Designing a nanobody against desulfoferrodoxin

The target is bacterial desulfoferrodoxin, with this sequence: MEVLTGNVNEEKHVPFVEEMENGYRVTVGKPALHPMKEKHLIEFIELYVDGVLVGKKEFSADEEPVAVFEVAKGKQVFAREFCNLHGLWQGELE

The starting binder is a nanobody, numbered sequentially along its chain as the target is: QVQLQESGGGLVQAGGSLRLSCAASGHTSSLFAMGWFRQAPGKEREFVGAIYQRSGSASYADSVKDRFTISRDNAKNTVYLEMNNLKPEDTAVYYCAAQSLRGLFGFGEEGFAYWGQGTQVTVSS

The predicted pose of the binder on its target:
């Protein structure tokens, strides 16, 4: 499914990754969470630590686009997420 | 809407060193990583290395990881490739490339949305 990629709001899509006591939390959407409608949602969030995929959470329409990963911490951390209308996005740990 | 401009290429003797620079301008806040590819005559363009824009961590192709260092100037949107112990097989056009926060990913050519014009490095024996 292709979509137009014009004025897409980066703050709504770049995954926000933050360190937690026992891992990481990833949130999609700022200042408000990305919409989670049947035809427009974040389908998944993936977390990469030191180049390795360590976790993945998939979503349905009635869920908030937030994932908590209880995983070993590392030196290089980023997340990827897929919006079914606006494609793949990635962002590094804050 | 990012422009990349390489500089620093030239002729150098085998065993020598050279530093390439890549200045980024435009919407640079949209970048996830910047890096370098190279293309020797008659060969496909190959990944050399890349540096993540927030952490500053770098990744390298196996063929150069002991000899090349990628660094960045946090203040100037500039990435460097420091090449040491150069060999004739390092002769190539070196391209700066940048990976966006959005798009296709990975360190193949398809994962990089923006490209410079290239700068020639020639290593003589």
């Amino acid at each position: 499914m292709e979509v137009l990629t014009g004025n897409v709001n980066e703050e709504k899509h770049v995954p926000f990754v933050e360190e937690m006591e026992n891992g990481y939390r990833v949130t999609v959407g700022k200042p408000a969470l990305h919409p989670m409608k049947e035809k427009h949602l974040i389908e998944f969030i993936e977390l990469y630590v030191d180049g390795v995929l360590v976790g993945k959470k998939e979503f349905s329409a009635d869920e908030e686009p937030v994932a908590v990963f209880e995983v070993a911490k590392g030196k290089q951390v980023f997340a990827r997420e897929f919006c079914n209308l606006h494609g793949l996005w990635q962002g590094e740990l804050e | 809407q990012v422009q990349l401009q390489e500089s620093g290429g030239g002729l150098v003797q085998a065993g020598g060193s050279l530093r390439l620079s890549c200045a980024a301008s435009g919407h640079t806040s949209s970048l996830f990583a910047m890096g370098w590819f190279r293309q020797a005559p008659g060969k496909e363009r190959e990944f050399v290395g890349a540096i993540y824009q927030r952490s500053g961590s770098a990744s390298y192709a196996d063929s150069v990881k002991d000899r090349f260092t990628i660094s960045r100037d946090n203040a100037k949107n500039t990435v460097y490739l420091e090449m040491n112990n150069l060999k004739p097989e390092d002769t190539a056009v070196y391209y700066c490339a940048a990976q966006s926060l959005r798009g296709l990913f990975g360190f193949g050519e398809e994962g990089f949305a923006y490209w410079g014009q290239g700068t020639q490095v020639t290593v003589s024996s």

Every structure and binding effect described here is a computer prediction, not a measurement.

What happens when the binder's Arg102 changes to Met and Phe105 to Ile, both in CDR3? Predicted binding is much weaker. Arg102 hydrogen bonds to the backbone of the target's His86 and lies against Val8 and Trp89. Met keeps Trp89 and reaches Val3 and Leu4, but its side chain cannot donate that bond. The smaller Ile105 still meets the target's Arg80 and Gln90 while losing Leu88 and Trp89. A new hydrogen bond from the binder's Arg54 to the target's Leu93 backbone apparently cannot compensate.

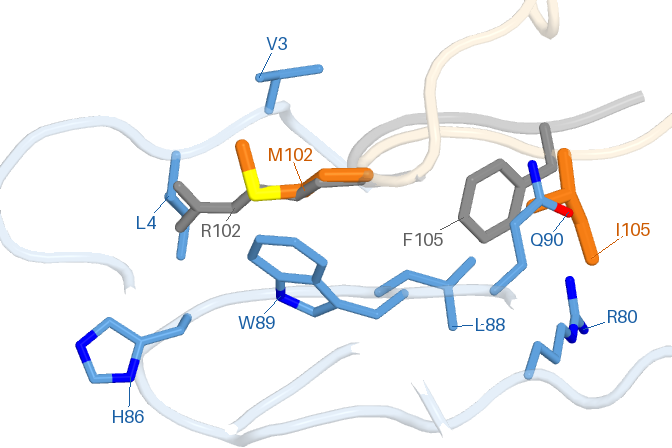
Arg102 to Met and Phe105 to Ile, with old side chains in gray, new ones in orange and target residues, including His86, Leu88 and Trp89, in blue. Dashes in these pictures mark polar contacts in a single prediction; the discussion ignores those that don't recur across predictions.

How does the starting design take Ser55 to Trp in CDR2 and Ser100 to Val in CDR3? This variant comes out far behind in the prediction, with no reliable placement on the target. Ser55 normally hydrogen bonds to the target's Glu92 through both side chain and backbone, while Ser100 uses its backbone to bond to Gln90. Trading a small hydroxyl for a bulky ring may disrupt the first arrangement, though Val could also contribute.

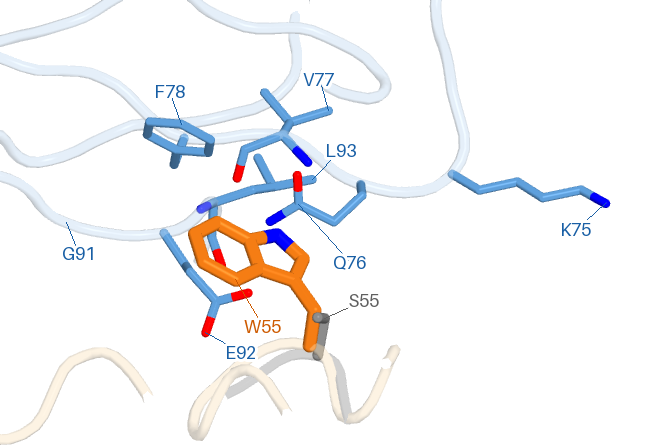
Ser55 to Trp, overlaid on the earlier pose near the target's Gln76, Phe78 and Glu92.

What about Ala33 to Leu in CDR1 and Tyr52 to Phe in CDR2? Predicted binding is stronger, so this becomes the best design so far. Phe52 keeps the old contacts with the target's Gln76 and Glu92 and adds Phe78, a natural partner for a nonpolar ring. The binder's Ser57, Ser59 and Ala58 backbone gain hydrogen bonds to Gln76, although its Phe105 leaves the target's Trp89. Dropping the hydroxyl may let CDR2 settle closer. Position 33 has no steady target contact either way, but Leu could help indirectly.

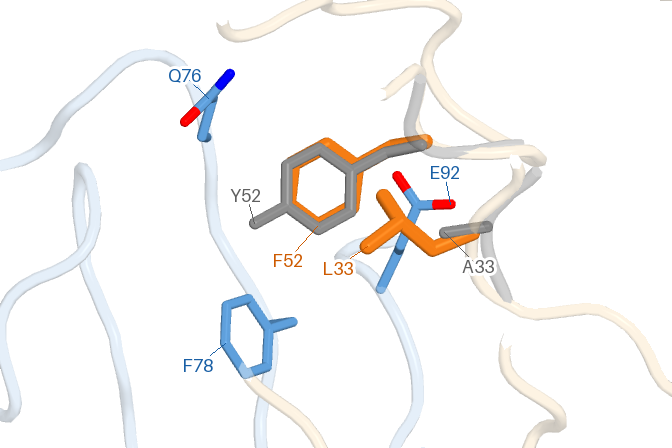
Tyr52 to Phe and Ala33 to Leu, with the target's Gln76, Phe78 and Glu92.

From there, what do Phe32 to Ile, Gln99 to Arg and Phe105 to Glu do? The variant falls far behind, and the prediction cannot settle on a complex. Phe32, in CDR1, covers the target's Phe78, Gln90, Gly91 and Glu92. In CDR3, Gln99 hydrogen bonds to Gln90, and Phe105 now touches Phe78. Removing two rings around the target's Phe78 while adding two charges plausibly spoils this patch.

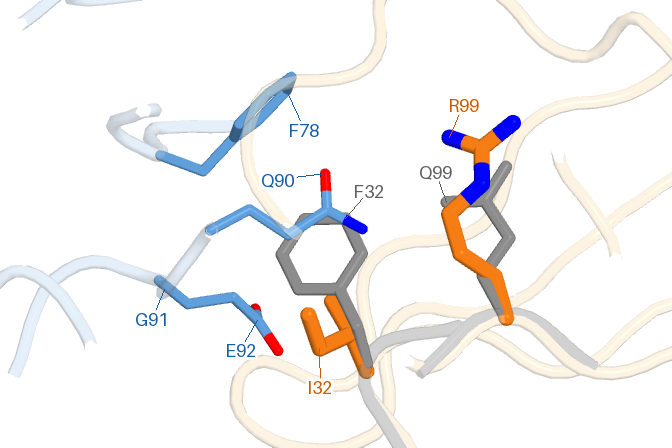
Phe32 to Ile and Gln99 to Arg, placed on the earlier pose beside the target's Phe78 and Gln90.

How does Gln53 to Leu in CDR2 fare with Ser100 to Asp? Predicted binding is far weaker, and the binder's position becomes uncertain. The original residues make backbone hydrogen bonds, Gln53 to the target's Glu92 and Ser100 to its Gln90. Both replacements could in principle do the same, so the contacts do not explain the drop.

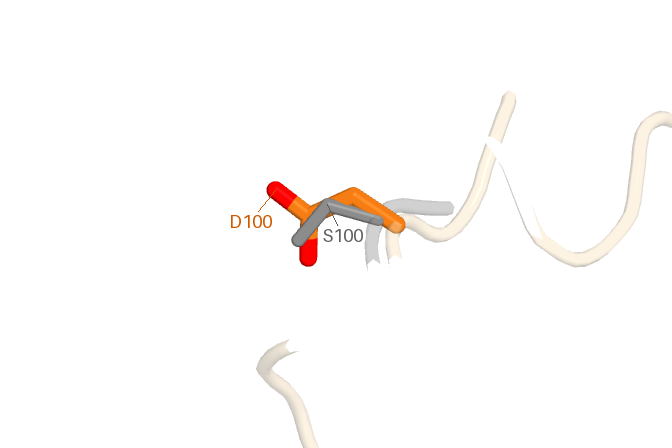
Ser100 to Asp, with no target residue near enough to draw.

What if Phe32 goes to Leu and Phe52 to Lys? The prediction puts this variant well behind and finds no convincing fit. Both of the binder's rings rest against the target's Phe78 and Glu92. Lys might seem a good partner for Glu92, but it would also bring a charge beside Phe78, and Leu lacks the broad, flat face of Phe.

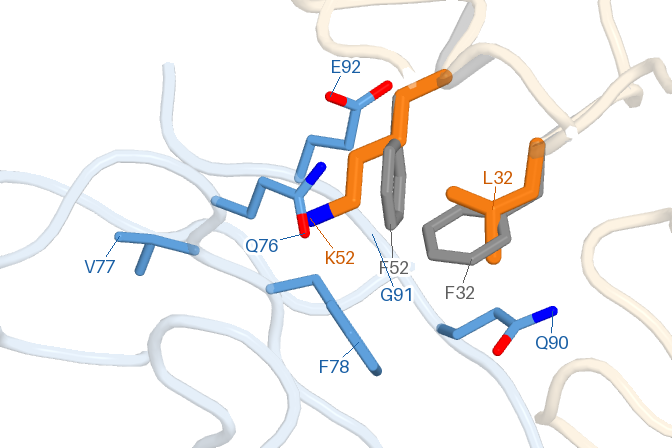
Phe32 to Leu and Phe52 to Lys, superimposed on the earlier pose by the target's Gln76, Phe78 and Glu92.

And Phe32 to Leu with Ser59 to Asn in CDR2? Again predicted binding is much weaker, without a trustworthy complex. Ser59 hydrogen bonds to the target's Gln76, and Asn, though also polar, has a different reach. The recurring loss of the binder's Phe32 ring is a suspect, but it has not been tested alone.

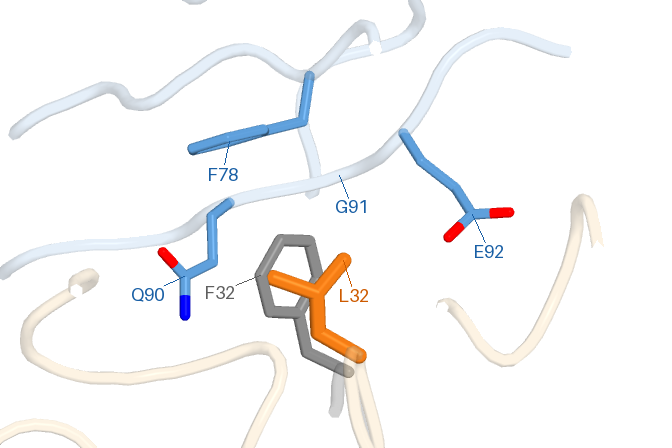
Phe32 to Leu, with the target's Phe78, Gln90, Gly91 and Glu92.

What comes of Ser100 to Asp, Gly106 to Ser and Phe112 to Tyr, all in CDR3? This variant comes out ahead in the prediction, and all three mutations join the best design so far. Asp100 preserves the backbone hydrogen bond to the target's Gln90, and positions 106 and 112 have no lasting target contact before or after. The binder's Ala58 even loses its bond to the target's Gln76. The gain is not evident from the contacts, and may reflect a steadier loop. Since Asp100 is acceptable here, the earlier setback may have come from Gln53 to Leu.

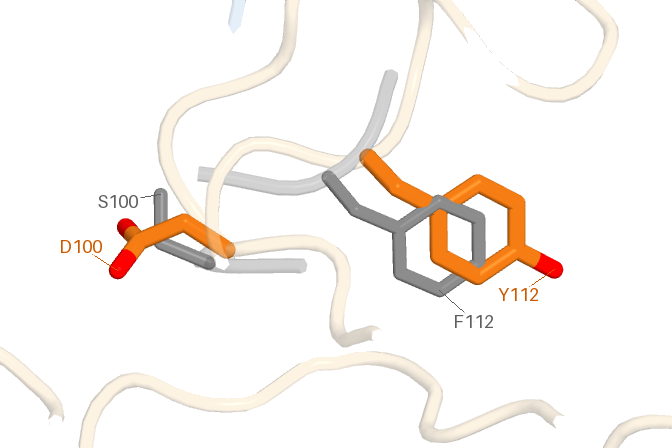
Ser100 to Asp and Phe112 to Tyr, with no target residue close enough to appear.

On this new background, how do Phe32 to Leu and Leu101 to His perform? They come out far behind in the prediction, which leaves the binding arrangement unresolved. Leu101, in CDR3, rests on the target's Val14 and shares a backbone hydrogen bond with Gln90. The more polar His is probably a poorer match for valine, though Leu32 also appears in two earlier setbacks.

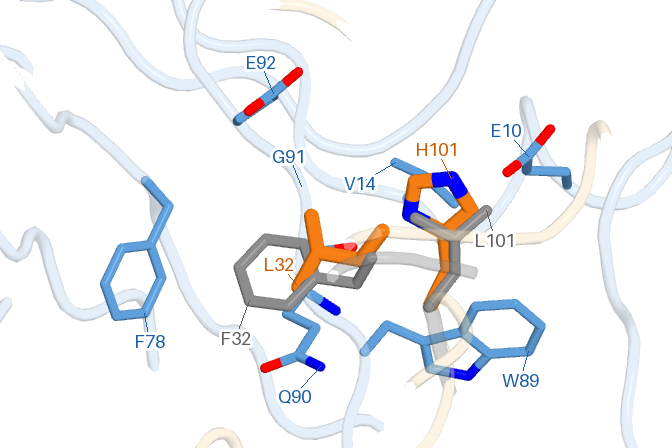
Leu101 to His and Phe32 to Leu, with the target's Val14, Phe78 and Gln90.

What is the effect of Arg54 to Lys in CDR2 with Arg102 to Thr? Predicted binding is weaker. Lys54 retains the salt bridge to the target's Glu94, along with the backbone hydrogen bond and packing at Glu92, but no longer packs against Glu94. Thr102 still touches the target's Trp89 but loses the bond to the His86 backbone. Arginine's long reach and flat, hydrogen-bonding tip may matter at either site.

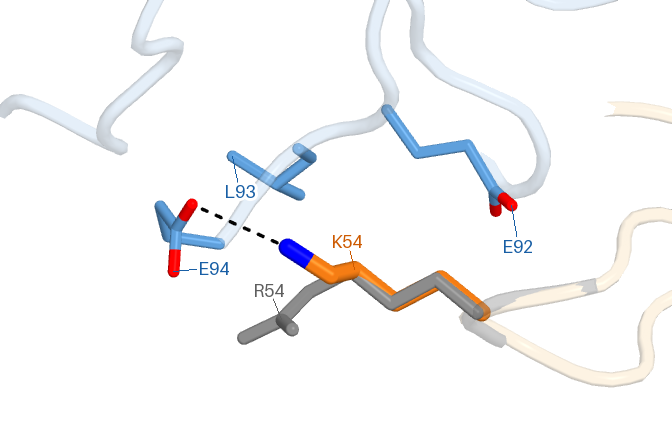
Arg54 to Lys, beside the target's Glu92, Leu93 and Glu94.

How about Ser55 to Asp and Phe107 to Asp? The variant lands far behind, with no dependable complex predicted. Asp55 would put a negative charge beside the target's Glu92, where serine offers a hydrogen bond. Phe107, in CDR3, lies against the target's Tyr48 and Arg80. Asp could in principle pair with that arginine, but it gives up the ring's packing surface.

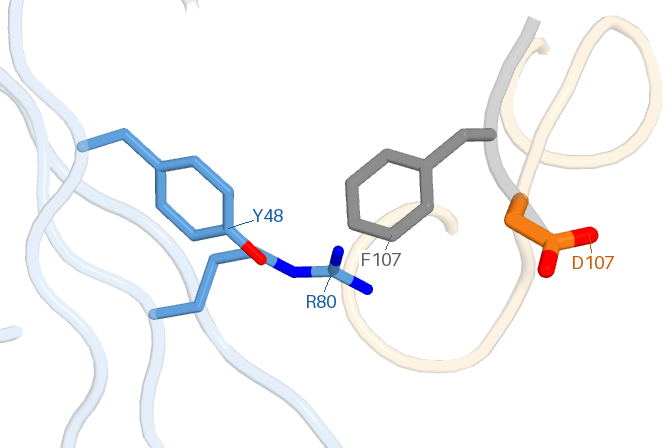
Phe107 to Asp, laid over the earlier pose with the target's Tyr48 and Arg80.

Where do Phe32 to Ile, Asp100 back to Ser and Arg102 to Phe lead? To much weaker predicted binding and an uncertain placement. Ser100 made the same backbone bond to the target's Gln90 in earlier designs, so the other mutations are likelier causes. Ile32 removes the ring beside the target's Phe78, and Phe102 might suit Trp89 but has no side-chain donor for the His86 backbone.

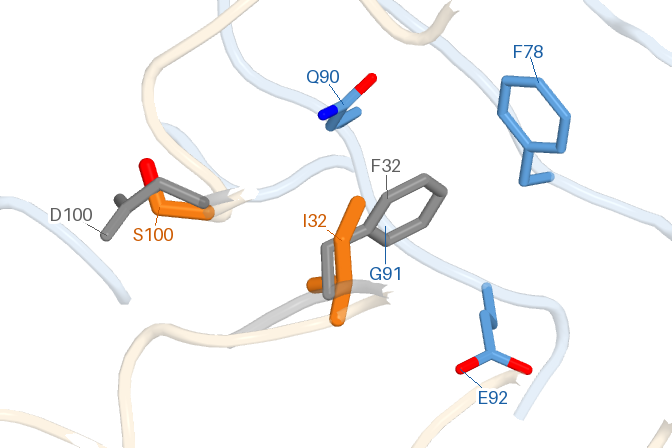
Phe32 to Ile and Asp100 to Ser, set on the earlier pose near the target's Phe78, Gln90 and Glu92.

What do Ser55 to Gly and Arg102 to Gly do together? The prediction places them far behind and cannot position the binder with confidence. Glycine removes the hydroxyl that bonds to the target's Glu92 and the long side chain that reaches His86 and Trp89. It may also loosen both loops.

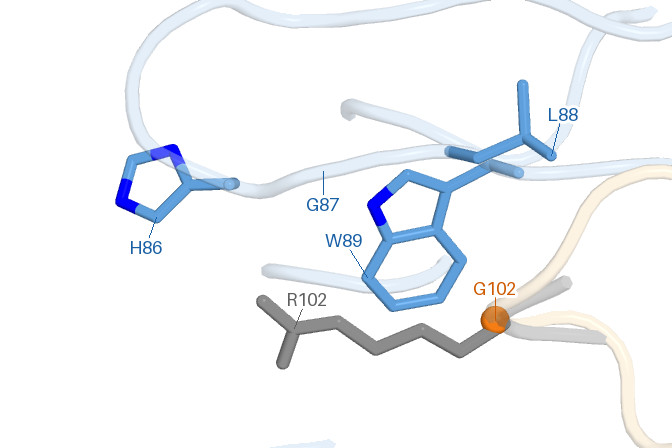
Arg102 to Gly, overlaid on the earlier pose by the target's His86, Leu88 and Trp89.

How does CDR3 respond to Leu101 to Tyr and Gly103 to Leu? Predicted binding is much weaker, even though both residues gain contacts. Tyr101 adds the target's Gly91 to Val14, Leu103 presses on Arg80, Leu88 and Gln90, and both keep their backbone hydrogen bonds. But the binder shifts. Its Gln53 and Leu104 lose backbone bonds to the target's Glu92 and Arg80 respectively, and its Phe105 leaves the target's Phe82. The added bulk seems to disturb the wider fit.

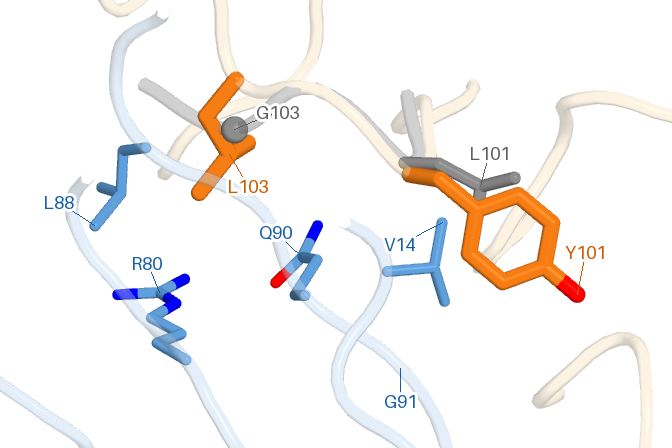
Leu101 to Tyr and Gly103 to Leu, with the target's Val14, Arg80, Leu88 and Gln90.

What about Ser59 to Gly alongside Arg102 to Asn? This pair trails by a wide margin in the prediction, with no clear way to sit on the target. Gly59 lacks the hydroxyl that bonds to the target's Gln76. Asn102 can donate hydrogen bonds, but is probably too short to reach His86 while covering Trp89 as arginine does.

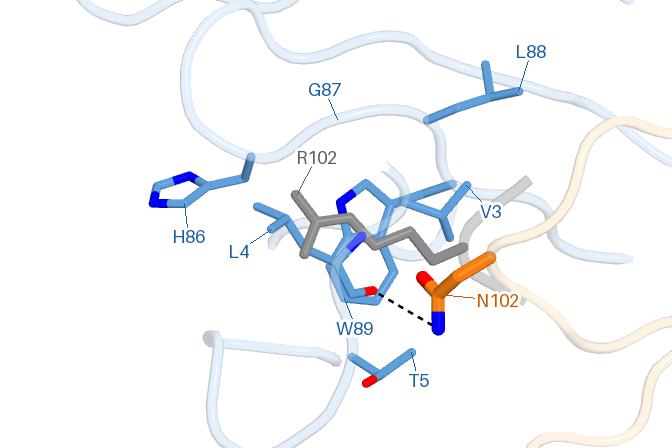
Arg102 to Asn, with the target's His86, Gly87, Leu88 and Trp89.

What follows from Phe52 to Leu, Ala58 to Val and Gly103 to Arg? Predicted binding is far weaker, and no reliable complex emerges. Leu52 gives up the ring that meets the target's Gln76, Phe78 and Glu92, while Ala58 only grazes Gln76 to begin with. Gly103 bonds backbone to backbone with the target's Leu88, and, as with Leu at this position, a large side chain may crowd the fit.

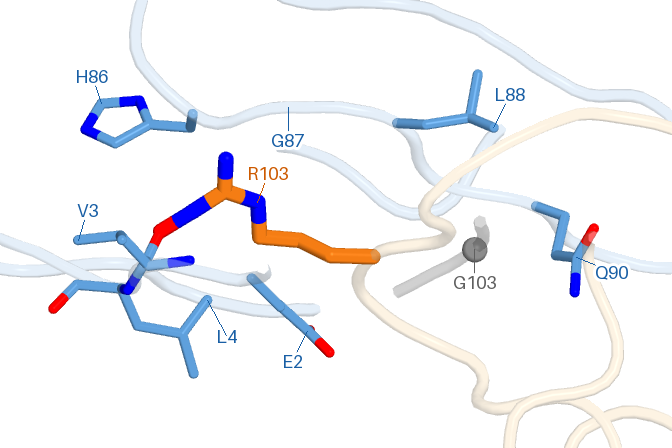
Gly103 to Arg, near the target's His86, Leu88 and Gln90.

How do Phe32 to Trp and Phe52 to Leu compare with the best design so far? They come out far behind, with the predicted placement in doubt. One residue grows and the other shrinks around the target's Phe78 and Glu92. Trp32 stays aromatic, so either its shape is unsuitable or losing the Phe52 ring is costly enough by itself.

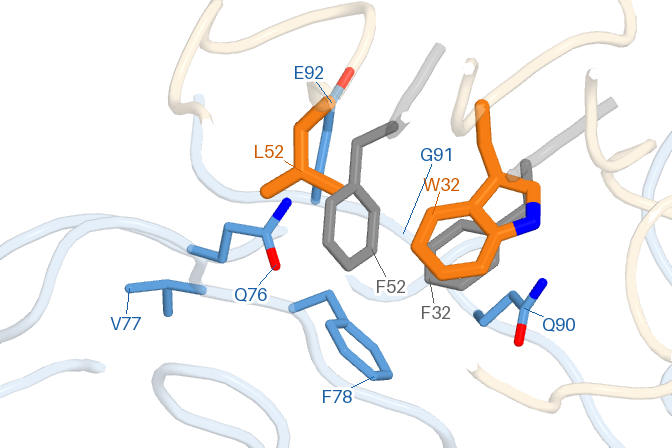
Phe32 to Trp and Phe52 to Leu, with the target's Gln76, Phe78 and Glu92.

What happens with Ala58 to Gln, Leu101 to Ala and Arg102 to Asn? Predicted binding is much weaker, and the complex is poorly defined. Ala101 probably falls short of the target's Val14, and Asn102 again shortens the side chain serving His86 and Trp89. Ala58 has only a glancing contact with the target's Gln76, so the part Gln58 plays is unclear.

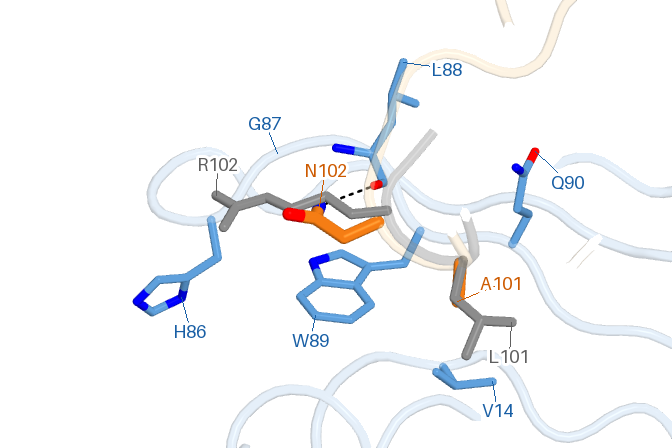
Leu101 to Ala and Arg102 to Asn, with the target's Val14, His86 and Trp89.

The best design overall carries Ala33 to Leu, Tyr52 to Phe, Ser100 to Asp, Gly106 to Ser and Phe112 to Tyr. It comes out far ahead of the starting design in the prediction, with a confidently modelled interface.

Its sequence is: QVQLQESGGGLVQAGGSLRLSCAASGHTSSLFLMGWFRQAPGKEREFVGAIFQRSGSASYADSVKDRFTISRDNAKNTVYLEMNNLKPEDTAVYYCAAQDLRGLFSFGEEGYAYWGQGTQVTVSS

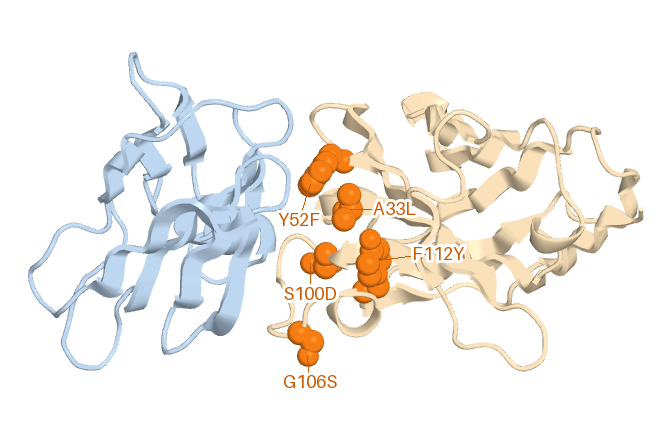
The final complex, with the target in pale blue, the binder in pale orange and side chains that differ from the start as orange spheres.

So what does this target want? The predictions favor a binder that hydrogen bonds along the strand holding the target's Leu88, Gln90 and Glu92. Much of that comes from the binder's backbone, at positions 53 to 55, 100, 101 and 103, with position 104 bonding to the target's Arg80. Around that frame, they favor Phe at binder positions 32 and 52 beside the target's Phe78, Phe105 against its Phe82 and Leu88, Phe107 against its Tyr48 and Arg80, and a nonpolar Leu101 on its Val14.

For polar contacts, the predictions favor the binder's small Ser55 at the target's Glu92, Ser57 and Ser59 at Gln76, Gln99 at Gln90, Arg54 at Glu94, and Arg102 at His86 and Trp89. Because mutations always came in groups, each preference is an inference. The changes to avoid appear to be replacing those phenylalanines, swapping out Arg102, putting bulk or negative charge at position 55, and giving Gly103 a large side chain.